Side chains at the interface of an antibody Fv and a Paenibacillus helix-turn-helix protein

We begin with an antibody Fv that sits with loops from both its heavy chain (HC) and its light chain (LC) against the helices and connecting loops of a small target, a Cro/C1-type HTH DNA-binding domain-containing protein from Paenibacillus.

Here is the target: MLKIKIKLKEAMKSRGITQMQLKEMSGVRQAAISELCRNDRVEVNLHMLEKISDALNISDISELLQFEEDKKDSL

And here is the starting design: VH: EVQLVQSGAEVKKPGESLKISCKGSGYSFDNNYVGWVRQMPGKGLEWMGMIAPNTGFTRYSPSFQGQVTISADKSITTAYLQWSSLKASDTAMYYCARLIYYKNSWTLDPWGQGTLVTVSS VL: DIVMTQTPLSSPVTLGQPASISCRSSQSLRISEDNNRLSWLQQRPGQPPRLLIYKGSNRFSGVPDRFSGSGAGTDFTLKISRVEAEDVGVYYCMQTLRLPYTFGGGTKVEIK

Here is the predicted structure of the unmutated complex.
Amino acid sequence: MLKIKIKLKEAMKSRGITQMQLKEMSGVRQAAISELCRNDRVEVNLHMLEKISDALNISDISELLQFEEDKKDSL
Amino acid sequence: EVQLVQSGAEVKKPGESLKISCKGSGYSFDNNYVGWVRQMPGKGLEWMGMIAPNTGFTRYSPSFQGQVTISADKSITTAYLQWSSLKASDTAMYYCARLIYYKNSWTLDPWGQGTLVTVSS
Amino acid sequence: DIVMTQTPLSSPVTLGQPASISCRSSQSLRISEDNNRLSWLQQRPGQPPRLLIYKGSNRFSGVPDRFSGSGAGTDFTLKISRVEAEDVGVYYCMQTLRLPYTFGGGTKVEIK
Repeated sequence: MLKIKIKLKEAMKSRGITQMQLKEMSGVRQAAISELCRNDRVEVNLHMLEKISDALNISDISELLQFEEDKKDSL
Repeated sequence: EVQLVQSGAEVKKPGESLKISCKGSGYSFDNNYVGWVRQMPGKGLEWMGMIAPNTGFTRYSPSFQGQVTISADKSITTAYLQWSSLKASDTAMYYCARLIYYKNSWTLDPWGQGTLVTVSS
Repeated sequence: DIVMTQTPLSSPVTLGQPASISCRSSQSLRISEDNNRLSWLQQRPGQPPRLLIYKGSNRFSGVPDRFSGSGAGTDFTLKISRVEAEDVGVYYCMQTLRLPYTFGGGTKVEIK
């Protein structure tokens, strides 16, 4: 089964945006940003993702949410 | 004062390379994107793409992907637009602009004065 | 890509009279009630574009109050309440909802 991975850490790193900057731009709490960066959640608030996407100038959701094939177990 | 100052006008022949510049001052260059916009003679505005100068992260409009290279040197607060082989159809005015997230909206302010590129035989 | 359609192509206006410019987008630009990702730009002859209006209706700093933006979703209007000689130029709407950003075709405002 394909897993969904949140690519927030990668999107922030590529743009040079810190968690503090993203908090101030998006209005999302830094703790929530940190949890999303770690992929610590299985539930995701759509409004939170929309605010983050807007602040990161993301218009293609695949930059934030991608399927990742779970074949690492066969290694 | 927030400014973007572009390099001077260029007259080139088809097949030549070119790199034009856009130097930012009066703001945190590293924390803001630079966008590039083309205006062909007598025509409207076209979005070409943008760069995050602190990392080199770029996004190109599909029409310009593979046609130009956008780059930056943050140590001298300068963004670049580059062609490896110019065509006559590249004749246009080229603007840079600061792309910022301002009051919950992406905006372009300020704009550079423009660089006129003329490509003719 | 979001298509931006601007009318009229040309708007000759008598000094001191109003001008009205329309912009229509192929998709809604509305993020929230008061946030539409639509900017208006002014390009005076021989000059770079200049930001006038952001979020559909918010005047940018230093822009005279005779400029106003209205509309939401897919239909937007820029109005100049009393056209002055310095208002001659081409006006563009621009969407910043989705990359690549796109512009209307422009409206030339001129004094008749």

Residues are numbered sequentially along each chain, not by an antibody scheme, and binder residues always carry HC or LC. Nothing here is measured: the structures are predicted, and each outcome comes from comparing computed interfaces.

On one side, HC T55 and HC F57 rest against target S14 and R15, at the end of a helix, while HC R59 pairs with target E63. On another helix, target D54 takes hydrogen bonds from HC Y101 and, through its backbone, HC W106, and forms a salt bridge with LC R37. Just beyond, CDR-L3 meets the loop carrying target N57 and S59. Each design we look at is built on the best so far, the incumbent, and compared with it.

1. We start with LC I31F, in CDR-L1, and predicted binding is improved. The isoleucine has no steady contact with the target, whereas the phenylalanine lies against target E50 and D54. Even acidic side chains have carbon atoms to pack against, and the longer reach of the ring probably finds them. HC M50 also gains contact with target N57. This design becomes the incumbent.

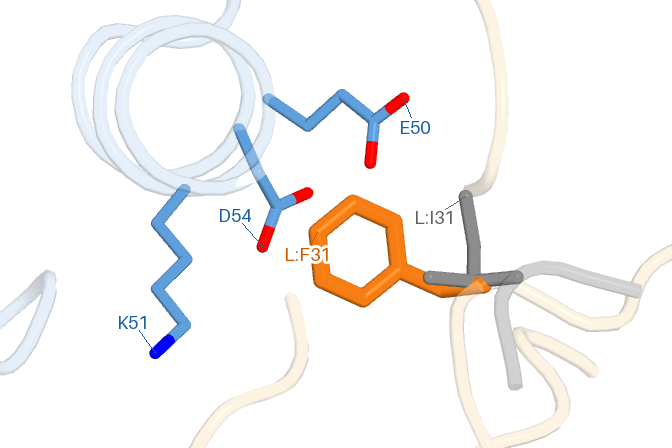
LC I31F is shown with the old side chain in gray, the new one in orange, and target E50, K51 and D54 in blue. These views use one predicted model apiece and draw its polar contacts as dashes; only those that persist from model to model count as bonds in the text.

2. Next, LC R37K in CDR-L1 and LC L99T in CDR-L3 together come out ahead in the prediction. Lysine keeps the salt bridge that arginine makes with target D54. Threonine keeps the leucine's backbone hydrogen bond to target S59 and adds one from its hydroxyl. Elsewhere, HC R59 and HC N104 gain hydrogen bonds to the backbones of target N57 and M25, respectively. A small polar residue plausibly suits this loop, but we cannot divide the credit. Both mutations are carried forward.

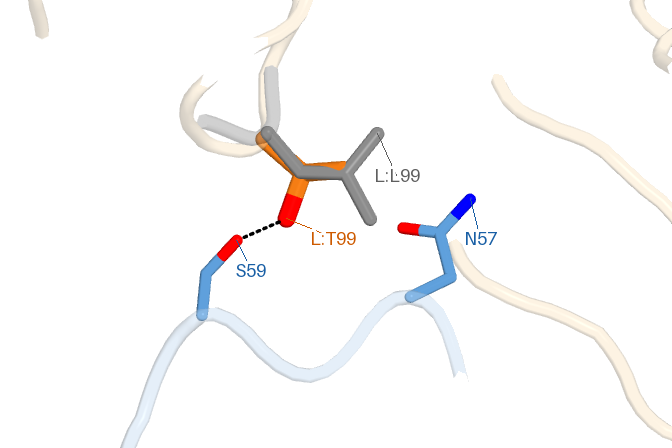
LC L99T is shown beside target N57 and S59.

3. With HC F57Y, in CDR-H2, predicted binding is essentially unchanged. Either ring rests on target S14 and R15, and the tyrosine adds a hydrogen bond to that arginine. The new bond may only repay the cost of taking the hydroxyl out of water. The incumbent keeps its phenylalanine.

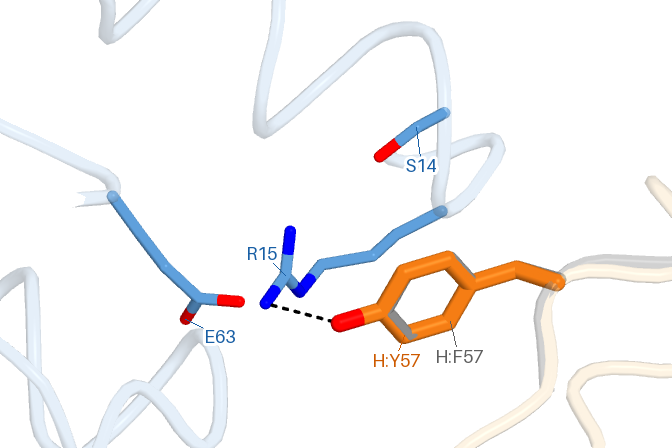
HC F57Y is shown with target S14, R15 and E63.

4. HC Y101F, in CDR-H3, is computed to be unfavorable. The ring still covers target M25, D54 and A55, but the hydrogen bond to target D54 is gone. Since the two side chains differ only by a hydroxyl, we can reasonably infer that this bond to a charged partner contributes. The tyrosine stays.

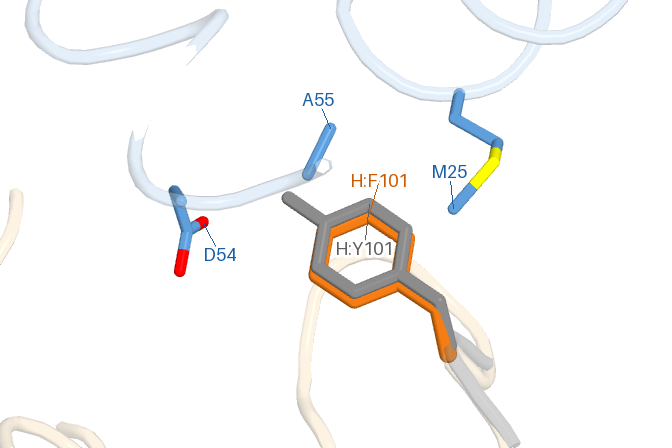
HC Y101F appears against target M25, D54 and A55.

5. The design with LC T99F is expected to be a weaker binder. Threonine bonds to target S59 through both backbone and side chain; phenylalanine does neither and only grazes target N57 and S59. The ring has no hydroxyl to offer, and its bulk may hold the two loops apart. We keep the threonine.

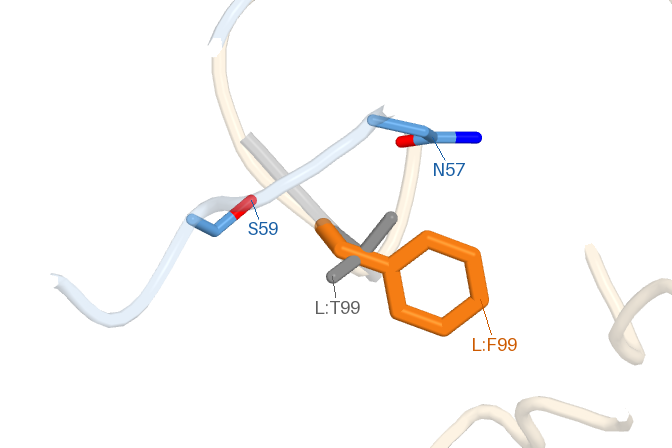
LC T99F is drawn next to target N57 and S59.

6. When HC F57I is paired with LC Y101F, in CDR-L3, the modelled interface deteriorates sharply. Packing at HC position 57 moves from target S14 and R15 to R15 and G16, and LC F101 touches target N57 without the tyrosine's hydrogen bond. The whole binder shifts: HC Y33 gains contacts with target R15 and I17, but HC T55 lets go of target S14, and HC R59 loses its bond to the backbone of target N57. Either mutation could be responsible, and neither is kept.

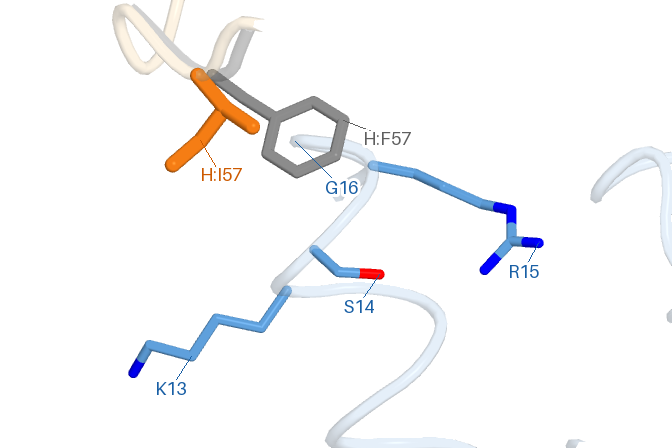
HC F57I is shown with target K13, S14, R15 and G16, the old binder superimposed on the new pose.

7. HC W106Y, in CDR-H3, comes out behind in the prediction. Tryptophan spans target M25 and N57 and donates a hydrogen bond to the backbone of target D54. Tyrosine still touches target N57, but loses the methionine and bonds to the backbone of target A55 instead. The larger indole seems to fit the site better and to place its donor more suitably, and it stays.

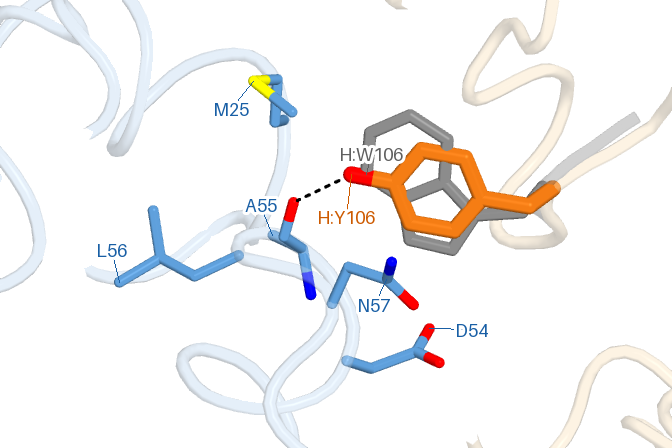
HC W106Y appears among target M25, D54, A55, L56 and N57.

8. Now take HC F57A, where predicted binding is greatly reduced. In place of a ring lying across target S14 and R15, a methyl group just brushes the serine. The loss spreads, as HC R59 gives up its salt bridge with target E63 and LC T99 its hydrogen bonds to target S59. That suggests the ring helps seat the binder well beyond its own contacts. The incumbent stands.

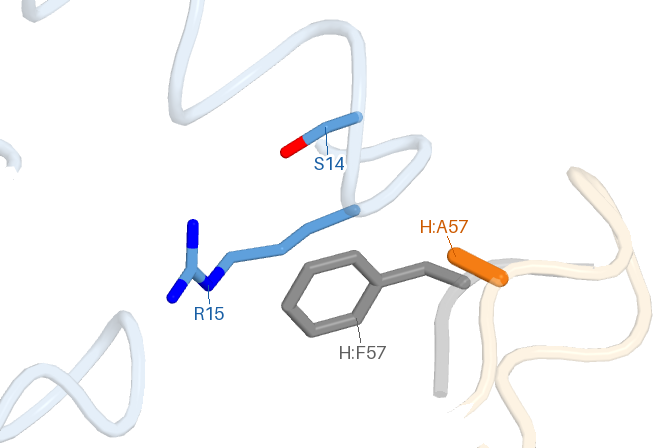
HC F57A is shown beside target S14 and R15.

9. LC Y101L is computed to be strongly unfavorable. The tyrosine hydrogen-bonds to target N57, and leucine has neither its reach nor its polar tip. The prediction cannot place this variant on the target reliably, so we have no new contacts to read, and blaming the lost bond remains an inference. The mutation is dropped.

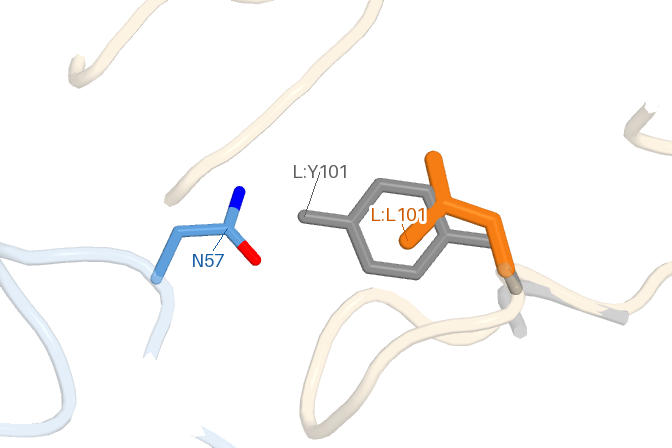
LC Y101L is shown near target N57, with the variant superimposed on the earlier design's pose.

10. Combining HC Y33F, in CDR-H1, with LC F31R gives a design expected to be a much weaker binder. HC Y33 only skims target R15 and I17, while its replacement settles on the isoleucine. At LC position 31, the ring on target E50 and D54 gives way to an arginine that lies along target S53 and D54, forms a salt bridge with the latter, and bonds to the backbones of target S53 and I58. The pose shifts, and although other contacts appear, HC T55 loses target S14 and HC R59 loses the backbone of target N57. New bonds apparently need not make up for a displaced binder, though we cannot say which mutation moves it. Neither goes forward.

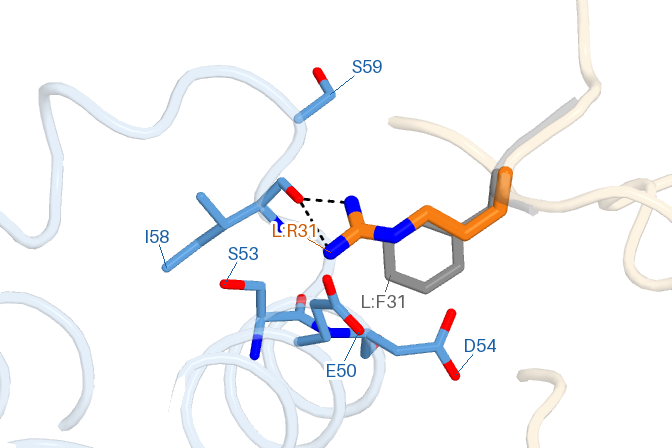
LC F31R is shown with target E50, S53, D54, I58 and S59, the old binder overlaid on the new pose.

11. With HC A52I in CDR-H2 and HC L99V in CDR-H3, the modelled interface improves. Alanine hardly reaches target R15, whereas isoleucine packs against it. The valine gives up the leucine's faint contact with target N57, and HC W106 loses its packing on target M25. Filling the space beside the arginine's long aliphatic stem is a plausible source of the gain, but neither mutation is tested alone. Both enter the new incumbent.

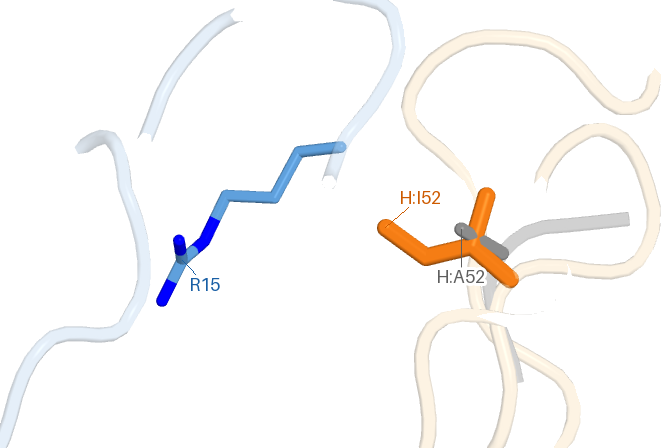
HC A52I is drawn beside target R15.

12. HC Y101P reduces predicted binding. The tyrosine's packing on target M25, D54 and A55 and its hydrogen bond to the aspartate dwindle to a light touch on the methionine. HC N104 also loses its bond to the backbone of target M25. Proline is probably too short to cover this patch, and its rigid backbone may reshape CDR-H3. We keep the tyrosine.

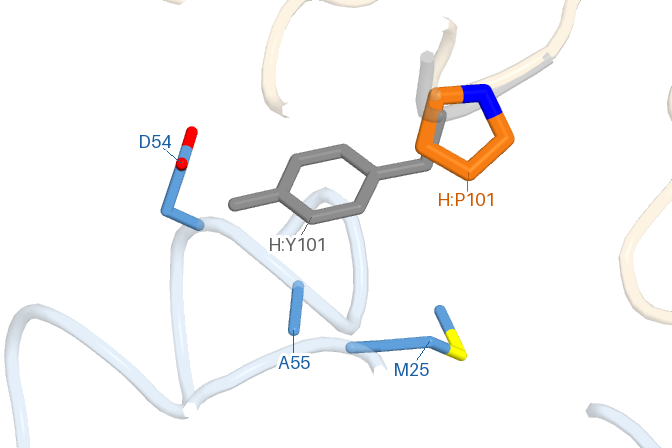
HC Y101P appears with target M25, D54 and A55.

13. HC F57Y returns, now on the newer incumbent, and comes out about level in the prediction. The ring keeps its place on target S14 and R15, and the hydroxyl bonds to target R15 and E63. Meanwhile HC R59 loses its salt bridge to that same glutamate, so one polar contact may simply be replacing another. The incumbent is unchanged.

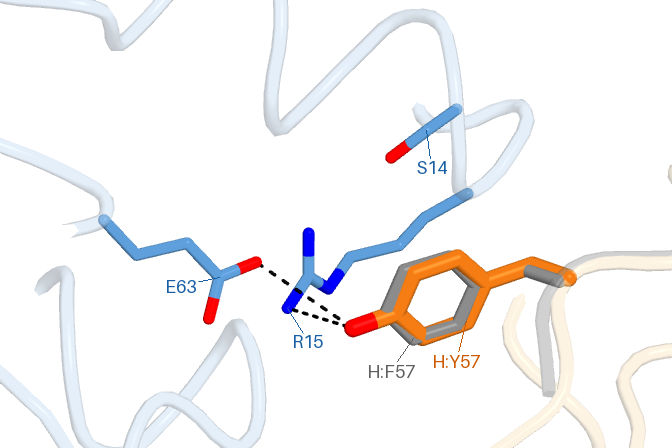
HC F57Y is drawn among target S14, R15 and E63.

14. Two CDR-H2 mutations, HC I52L and HC R59Y, are together computed to be unfavorable. Leucine rests on target R15, as isoleucine does. Tyrosine, however, finds no lasting contact, where arginine has a salt bridge with target E63 and a hydrogen bond to the backbone of target N57. Removing a positive charge from beside target R15 evidently does not rescue the pair. The lost arginine contacts are the likelier cause, though they are not isolated here, and both mutations are set aside.

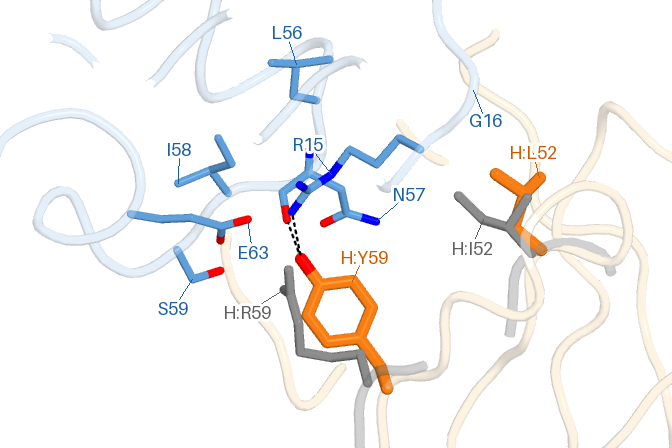
HC R59Y and HC I52L are shown with nearby target residues, including R15, N57 and E63.

15. HC F57G with LC K37N falls far behind in the prediction. Glycine removes the ring that lies on target S14 and R15, and asparagine removes the charge that pairs with target D54. No dependable pose emerges, so the contacts cannot tell us how the damage is shared. The earlier alanine at HC position 57 suggests that losing the ring could be enough. The incumbent remains.

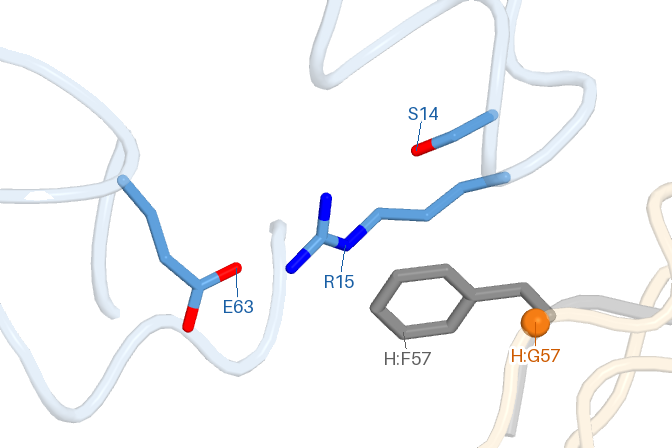
HC F57G is shown with target S14, R15 and E63, the variant overlaid on the earlier design's pose.

16. HC N31I in CDR-H1 and HC N104G in CDR-H3 leave predicted binding about where it is. Packing at HC position 31 moves from target M25 to I17. The glycine loses the asparagine's hydrogen bond to the backbone of target M25 and only brushes target D54, while HC W106 regains contact with the methionine. Gains and losses may cancel, or each may be small. Neither mutation is adopted.

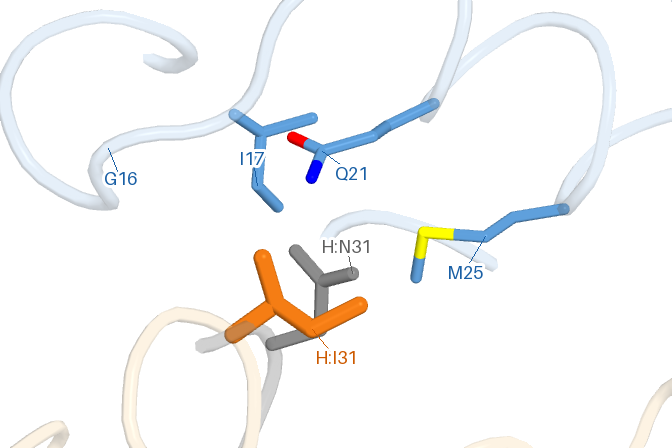
HC N31I appears with target G16, I17, Q21 and M25.

17. With LC Y101D, the modelled interface deteriorates. The tyrosine's hydrogen bond to target N57 disappears and the aspartate makes no consistent contact, although HC W106 again picks up target M25. Polarity alone seems insufficient here, presumably because the side chain must also be long enough to reach its partner. The tyrosine is retained.

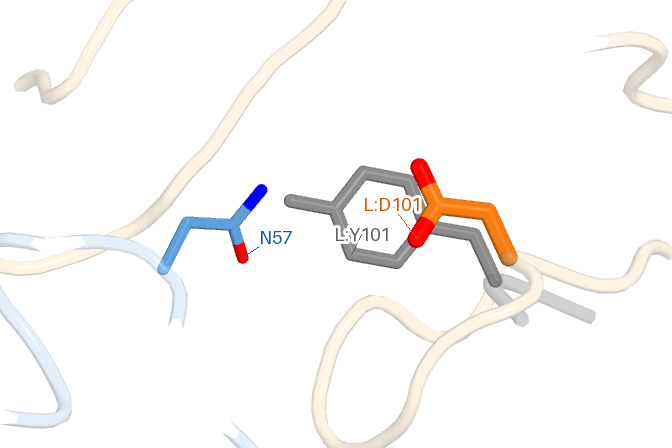
LC Y101D is drawn near target N57.

The best of the series, then, is design 11, which carries LC I31F, LC R37K, LC L99T, HC A52I and HC L99V. It is expected to be a much stronger binder than the starting design, and its interface is predicted with confidence.

Here is its sequence: VH: EVQLVQSGAEVKKPGESLKISCKGSGYSFDNNYVGWVRQMPGKGLEWMGMIIPNTGFTRYSPSFQGQVTISADKSITTAYLQWSSLKASDTAMYYCARVIYYKNSWTLDPWGQGTLVTVSS VL: DIVMTQTPLSSPVTLGQPASISCRSSQSLRFSEDNNKLSWLQQRPGQPPRLLIYKGSNRFSGVPDRFSGSGAGTDFTLKISRVEAEDVGVYYCMQTLRTPYTFGGGTKVEIK

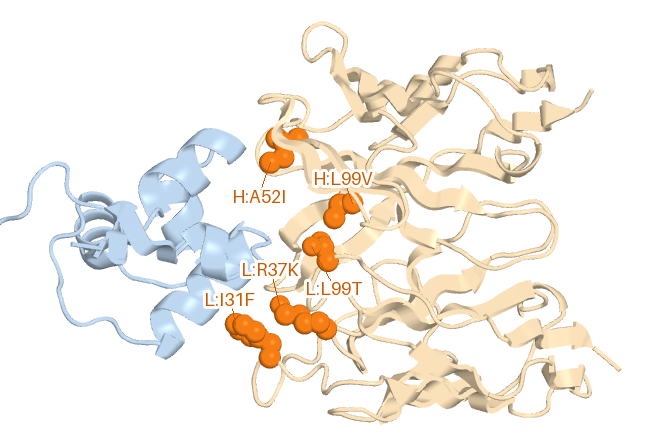
The whole final complex is shown with the target in pale blue, the binder in pale orange, and the side chains that differ from the start as orange spheres.

So what does this target want from a binder? At target S14 and R15, the predictions favor an aromatic ring at HC position 57, with phenylalanine and tyrosine about equal. Around it they favor HC T55 staying on target S14, HC R59 reaching target E63 and the backbone of target N57, and, on the evidence of a paired change, isoleucine at HC position 52.

Around target D54, they favor large rings, some with well-placed hydrogen bond donors: tyrosine at HC position 101, tryptophan at HC position 106 and phenylalanine at LC position 31. Either lysine or arginine at LC position 37 supplies the modelled salt bridge. Along the loop at target N57 and S59, they favor the long reach of tyrosine at LC position 101 and a small polar residue, threonine, at LC position 99.

The predictions count against replacing the rings at HC position 57 or either position 101 with smaller side chains, stripping the hydroxyl from HC Y101, and putting a bulky ring at LC position 99. Nor do they reward every added hydrogen bond. They favor designs that add contact while the binder stays seated on all three patches.